Side-chain swaps in a minibinder against a glutamine amidotransferase-like protein

The starting design was an 85-residue minibinder that laid its first strand alongside a target strand, with its second helix resting nearby. The target was a type 1 glutamine amidotransferase-like domain-containing protein from Eubacteriales, possibly just one domain of it. Every structure and binding effect here was computed, not measured.

Target: MVKLISHFSSVGSLIKEEIENKKVAFIPTASLREGYTGYVSSARKLFKKLGAIVTEIDISTEAYSTIQSVFEDADVIYFTGGNSFFLIDQLRKTGTDELLKKELAKGKLMIGESAGAIICAPSI

Starting binder: SAYRRLIAALEALVREAEAAGAPESAREIQDIIDAIRARRAAGLPLPPGLEVYVPLPPSPDGRPPRYFRVHFEGDDAVKEELPPN

A model of the two together, with the target as the first chain:
């Protein structure tokens, strides 16, 4: 399941039932080279307000075994907005793109803010 | 095709954003359309179960925020306005 949300802080409460009491892997990697990142803080706060258990992890710096453990434990994998091409590059370089594909095949929820999710979503 | 139907539904939302005087929202929706077109040009199918959520923010003249979901019912892209929370 893939959801594109153009403005997560405005819309995320509409999917509270899919977030409440869920483990969320929160991936801010796309935002790391942006000048303005207020949307990252707003998204993090909303997940917590909706009752999610948030684990924040940057796939550009984290060890693969840690990324794998966090993705495997998560119910929801969330990607912030920002630089989608940097995110795709890091997903491919780290092998996290194949990990993402495997975990989504298990029925997990992927949420992406803005256009990034459609660029990063696996085709299966 | 599913791509054509999805893009058409999202283009209708661009027109609604423009009519509501929300050019930033219209631009954000257009960015999503552009990414969808890029995915199609790469020869990739749409992700299964894709849903797109688009808010139109409240207007300075007092119009409340509106929320839309685009999803598929079979082969049809369905644009649905959601109730506010």
């Amino acid at each position: 399941m893939v959801k594109l949300i153009s403005h997560f802080s405005s819309v995320g409460s509409l999917i509270k039932e899919e977030i409440e009491n869920k483990k969320v892997a929160f991936i801010p990697t796309a935002s790391l080279r942006e000048g303005y990142t207020g949307y990252v803080s707003s998204a993090r706060k909303l997940f917590k307000k909706l009752g999610a258990i948030v684990t924040e992890i940057d796939i550009s710096t984290e060890a693969y075994s840690t990324i794998q453990s966090v993705f495997e434990d998560a119910d929801v994998i969330y990607f912030t907005g920002g630089n989608s091409f940097f995110l795709i590059d890091q997903l491919r370089k780290t092998g996290t793109d194949e990990l993402l594909k495997k975990e989504l095949a298990k029925g997990k929820l992927m949420i992406g803010e803005s256009a990034g999710a459609i660029i990063c979503a696996p085709s299966i | 095709s599913a791509y054509r139907r999805l893009i058409a539904a999202l283009e209708a939302l661009v027109r609604e954003a423009e009519a509501a005087g929300a050019p930033e929202s219209a631009r954000e929706i257009q960015d999503i359309i552009d990414a969808i077109r890029a995915r199609r040009a790469a020869g990739l199918p749409l992700p299964p179960g894709l849903e797109v959520y688009v808010p139109l923010p409240p207007s300075p003249d007092g119009r409340p925020p509106r929320y839309f979901r685009v999803h598929f019912e079979g082969d049809d892209a369905v644009k649905e306005e959601l109730p506010p929370n």

Binder Glu51 and Tyr53 made backbone hydrogen bonds with target Val2, Leu4 and Ser6, while the helix presented Ile32, Ala35 and Arg39. Each variant was built on the incumbent, the best design so far.

Swapping arginine 39 to lysine and valine 52 to lysine was predicted to reduce affinity sharply compared with the incumbent. Arg39 had hydrogen-bonded to the backbone of target Ile118 and Ala121, and Val52 had rested on target Leu4. The variant could not be placed reliably, so a charge beside that leucine is only a suspect.

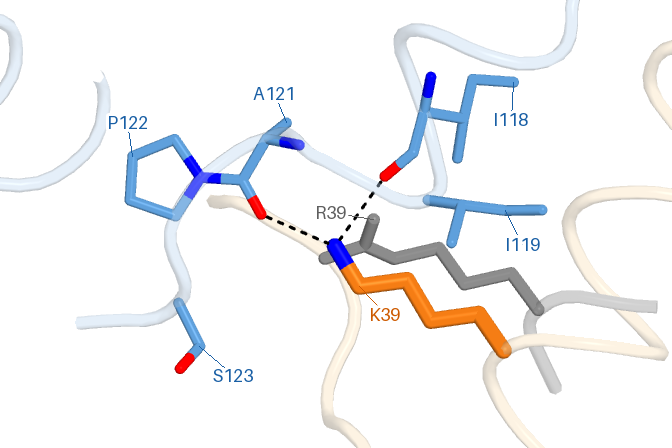
Arginine 39 to lysine near target Ile118 and Ala121, with the old side chain gray, the new one orange and target residues blue. Only one of the repeated predictions is pictured each time, with dashes for its possible hydrogen bonds; the discussion ignores those that don't recur across predictions.

For glutamate 51 to glutamine with tyrosine 67 to lysine, predicted binding held steady. Gln51 kept the backbone pairing and traded a salt bridge with target Lys3 for a hydrogen bond. Lys67 still touched target Val11 but lost Leu14. Neither swap was kept.

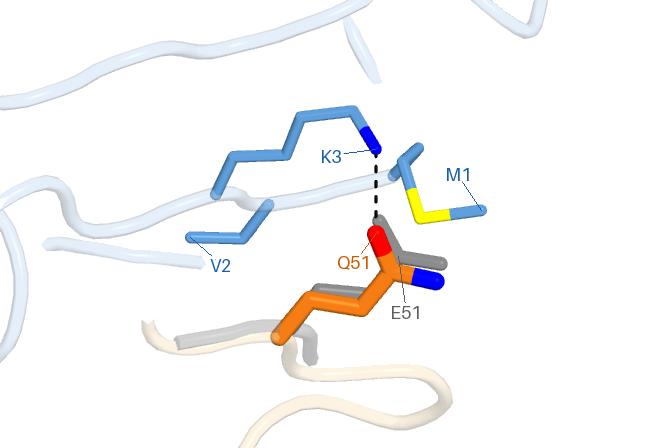
Glutamate 51 to glutamine beside target Met1, Val2 and Lys3.

Relative to the incumbent, alanine 19 to glutamate plus proline 55 to tyrosine made a better predicted binder. Tyr55 kept proline's contacts with target His7, Ser10 and Val11 and added a backbone hydrogen bond to Ser6, plausibly because proline lacks an amide hydrogen. Position 19 had no lasting target contact either way, though its share was not isolated. Both swaps were carried forward.

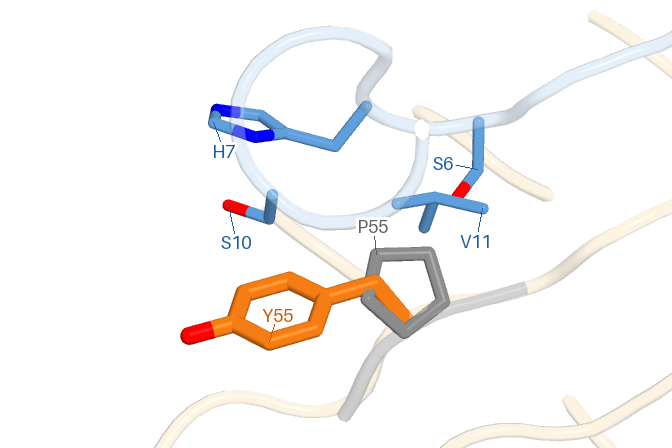
Proline 55 to tyrosine among target Ser6, His7, Ser10 and Val11.

For proline 45 to phenylalanine with valine 52 to tryptophan, expected binding was far weaker than the incumbent's. Phe45 only grazed the target. Trp52 reached beyond target Leu4 to Ile118, while binder Glu28 and Ile32 lost target Ser6, so the bulky ring may have displaced the helix.

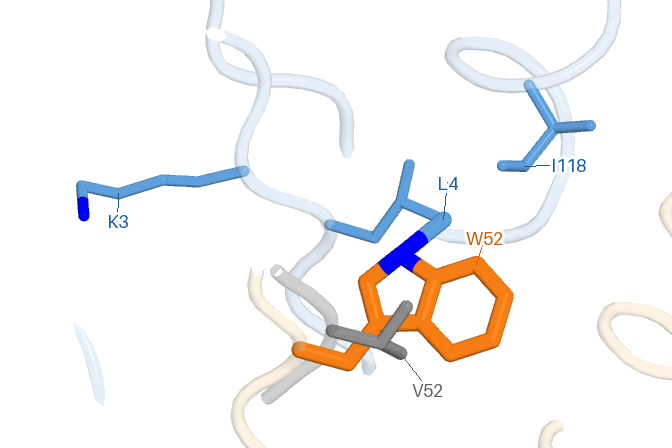
Valine 52 to tryptophan near target Lys3, Leu4 and Ile118.

The variant with isoleucine 32 to leucine and leucine 82 to tyrosine was essentially no different in modelled binding. Leu32, a similarly sized hydrophobe, still met target Ser6. Tyr82 made fuller contact with target Leu14, but binder Asn85 lost that residue. The incumbent stayed.

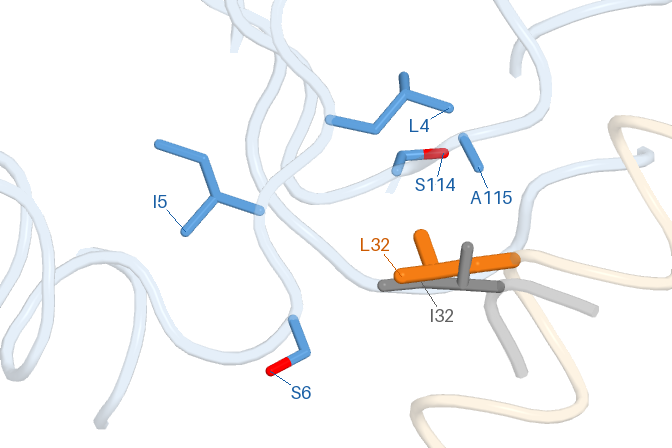
Isoleucine 32 to leucine near target Leu4, Ile5 and Ser6.

With alanine 35 to glutamine and leucine 50 to tryptophan in place, the binder was predicted to fall far short of the incumbent. Gln35 extended past target Ala115 to Ile118 and Ile119. Trp50 kept target Leu4 but exchanged Val2 and Ile119 for Ile118. Either larger side chain may have crowded this hydrophobic patch.

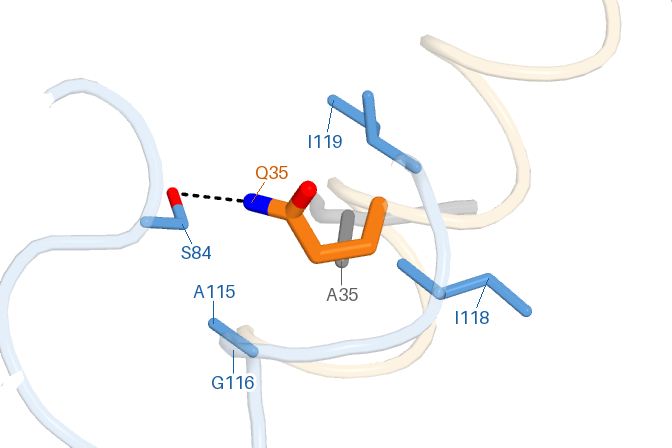
Alanine 35 to glutamine near target Ala115, Ile118 and Ile119.

Alanine 35 to glutamate with arginine 39 to serine was predicted to cut affinity heavily. Glu35 gained a hydrogen bond to target Ser84, but Ser39, probably too short, lost arginine's bonds to the backbone of target Ile119, Ala121 and Ile124. Either swap could have been responsible.

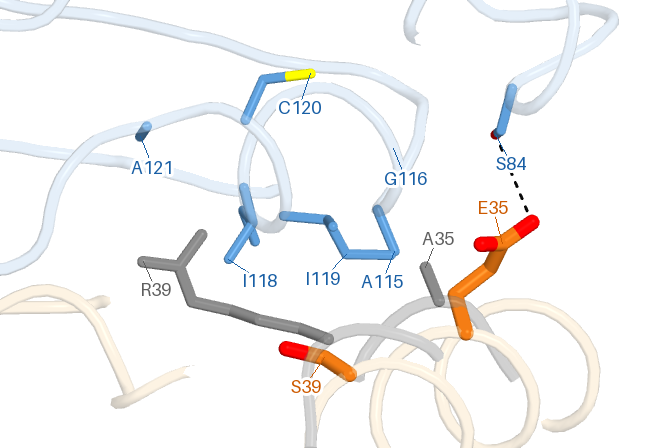
Alanine 35 to glutamate and arginine 39 to serine near target Ser84, Ala115, Ile119 and Ala121.

For alanine 35 to arginine with valine 52 to alanine, computed binding was much lower. Arg35 hydrogen-bonded to target Ser84 and shifted from Ala115 to Gly116, while Ala52 hardly reached target Leu4. A long polar residue at 35 had again accompanied a large loss, suggesting limited room there.

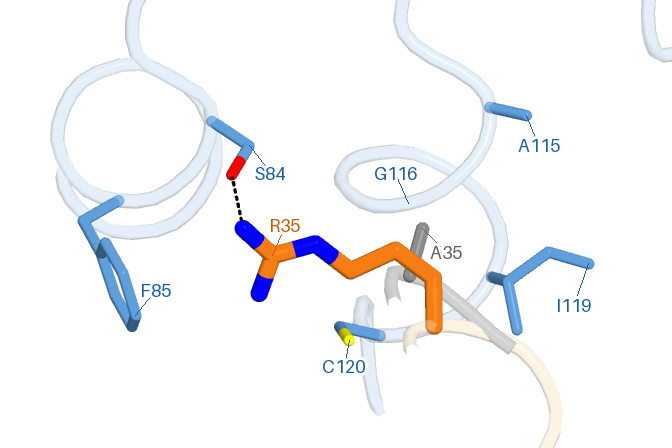
Alanine 35 to arginine near target Ser84, Ala115 and Gly116.

Relative to the incumbent, glutamate 28 to arginine plus aspartate 31 to glutamate made a far better predicted binder. Glu28 had merely touched target Ser6. Arg28 bonded to its backbone, lay against His7 and Ser114, and formed a salt bridge with target Glu113, which might have repelled the old glutamate. Asp31 had just brushed target Ser114, whereas the longer Glu31 hydrogen-bonded to it and to the Ala115 backbone. Binder Ile32 also gained target Leu4, Ile5 and Ala117. The pair was carried forward.

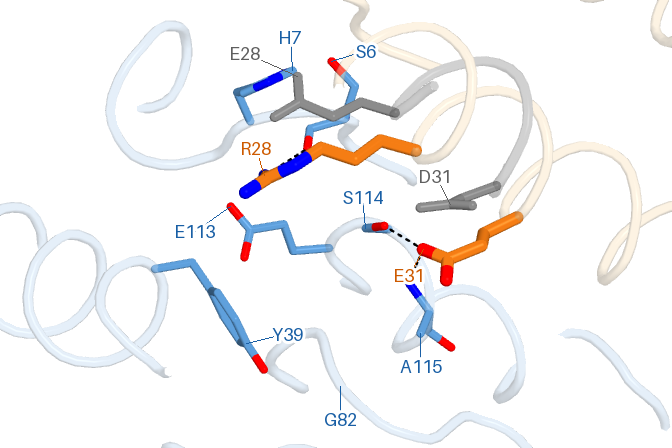
Glutamate 28 to arginine and aspartate 31 to glutamate near target Ser6, His7, Glu113, Ser114 and Ala115.

For isoleucine 36 to valine with glutamate 51 to alanine, expected binding was on par with the incumbent's, which stayed. The shorter Val36 only skimmed target Leu4. Ala51 lost the salt bridge to target Lys3 but kept the backbone pairing, suggesting that the charge was dispensable.

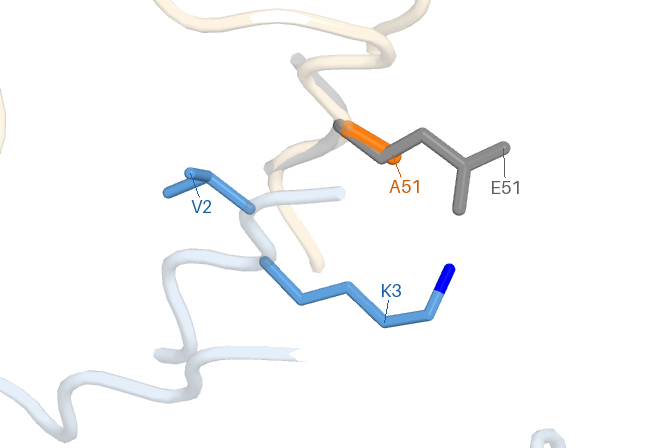
Glutamate 51 to alanine beside target Val2 and Lys3.

The variant with leucine 44 to valine and leucine 50 to methionine was about level in predicted binding and was not kept. Val44 largely withdrew from target Pro122. Met50, flexible and hydrophobic, covered target Val2 and Leu4 as leucine had.

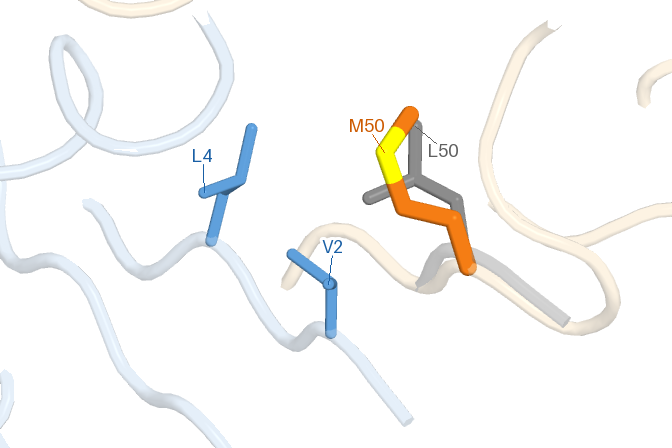
Leucine 50 to methionine against target Val2 and Leu4.

With proline 47 to glutamine and glutamate 51 to leucine in place, the binder appeared to match the incumbent computationally, without replacing it. Gln47 still touched target Val2, and Leu51 kept the strand pairing without the salt bridge. Binder Glu31 lost its hydrogen bonds to target Ser114 and Ala115 at no evident cost.

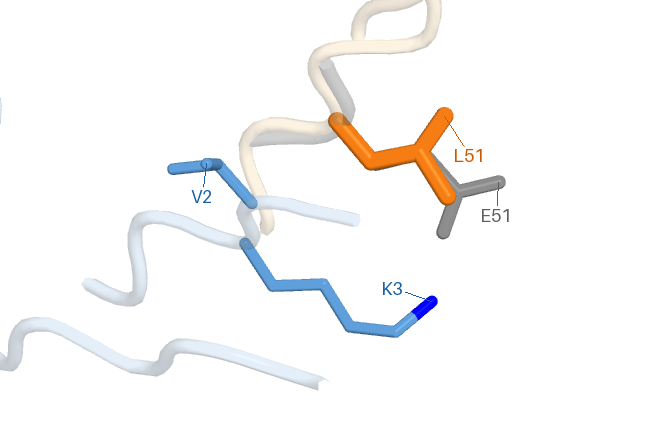
Glutamate 51 to leucine beside target Val2 and Lys3.

Glutamate 31 to glutamine with tyrosine 53 to phenylalanine was predicted to roughly preserve affinity, leaving the incumbent in place. Gln31 reproduced glutamate's hydrogen bonds without its charge. Phe53 kept the backbone pairing and still lay against target Ile5, Val11 and Ile15, so the hydroxyl seemed unnecessary.

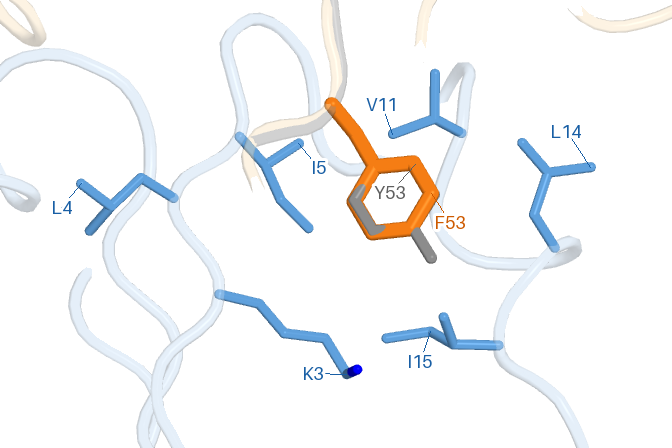
Tyrosine 53 to phenylalanine among target Ile5, Val11 and Ile15.

For arginine 39 to aspartate with valine 52 to alanine, modelled binding was lower. Asp39 touched target Ala121 but lost arginine's bond to the Cys120 backbone, which fits a side chain unable to donate hydrogen bonds. Ala52 still met target Leu4, though with less hydrophobic surface to offer.

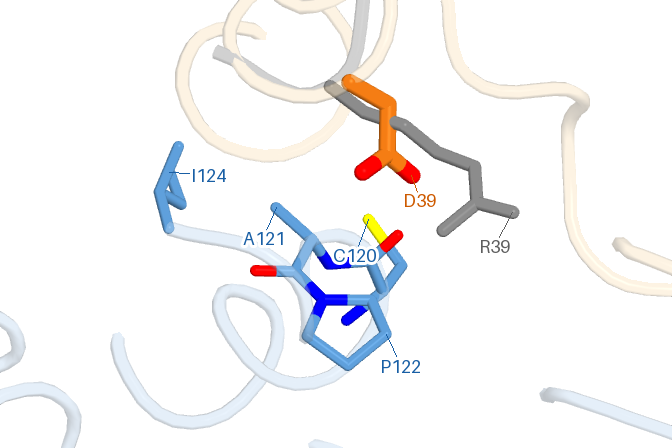
Arginine 39 to aspartate near target Cys120, Ala121 and Pro122.

Relative to the incumbent, isoleucine 32 to threonine plus alanine 42 to isoleucine made a much poorer predicted binder. Ile32 had nestled against target Leu4, Ile5, Ser6 and Ala117, whereas the smaller, polar Thr32 only brushed Leu4 and Ala115. Binder Arg28 and Glu31 lost their bonds to target Ser6 and Ser114, respectively. Ile42 made no lasting contact, so position 32 seemed the likelier cause.

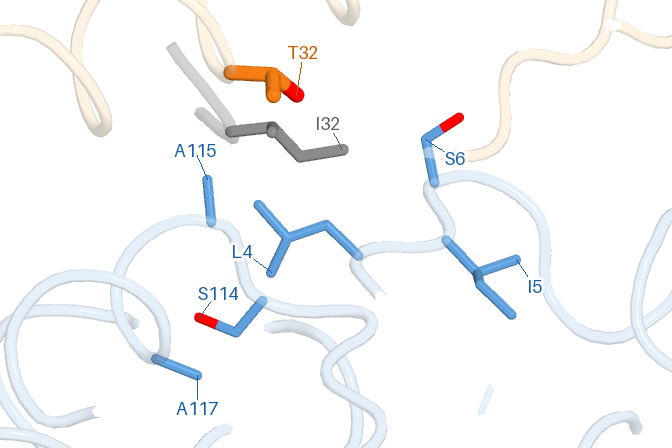
Isoleucine 32 to threonine near target Leu4, Ile5, Ser6 and Ala117.

For glycine 49 to isoleucine with tyrosine 55 to threonine, expected binding was weaker than the incumbent's. Ile49 gained contact with target Met1 and a backbone bond to Val2. Thr55 kept the bond to target Ser6 and hydrogen-bonded to Ser10, while binder Glu31 lost its hydrogen bonds. Since that had been tolerated before, the contacts did not clearly explain the drop.

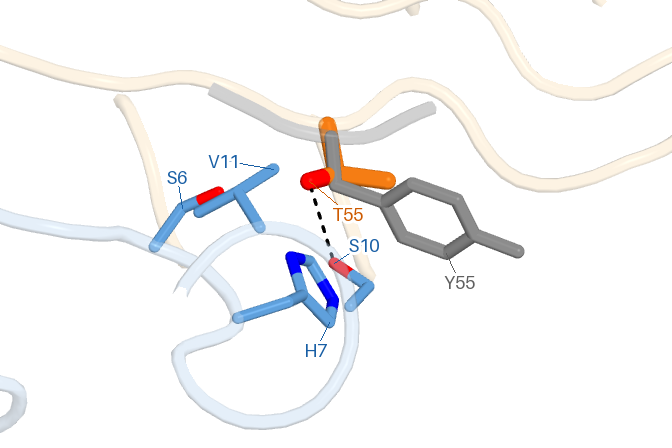
Tyrosine 55 to threonine near target Ser6, His7 and Ser10.

The best design overall carried Glu19, Arg28, Glu31 and Tyr55. It was predicted to bind far better than the start, with a confidently modelled interface.

Final binder: SAYRRLIAALEALVREAEEAGAPESARRIQEIIDAIRARRAAGLPLPPGLEVYVYLPPSPDGRPPRYFRVHFEGDDAVKEELPPN

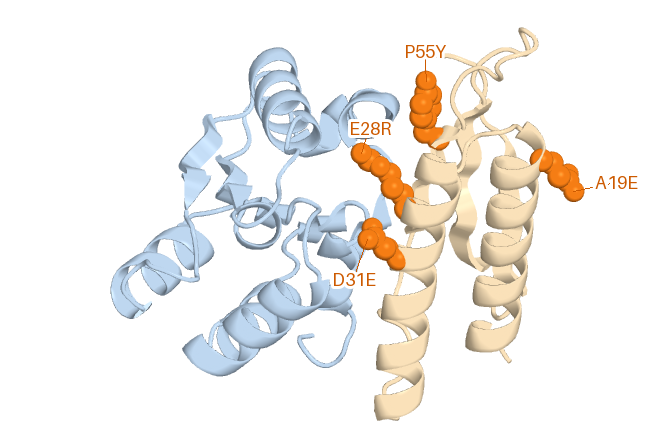
The final complex, with the target pale blue, the binder pale orange and the changed side chains as orange spheres.

The predictions favor a binder whose strand pairs with target Val2, Leu4 and Ser6. Along it, they favor leucine or methionine at 50, valine at 52, an aromatic ring at 53 and tyrosine at 55, while 51 accepts varied side chains. On the helix, they favor arginine at 28 facing target Glu113, glutamate or glutamine at 31 by target Ser114, an isoleucine-sized hydrophobe at 32, alanine at 35, and arginine at 39 reaching the target backbone around Cys120. They argue against long polar residues at 35, threonine at 32, tryptophan at 50, and replacing Arg39 or Val52, although all swaps came in pairs, leaving individual blame uncertain.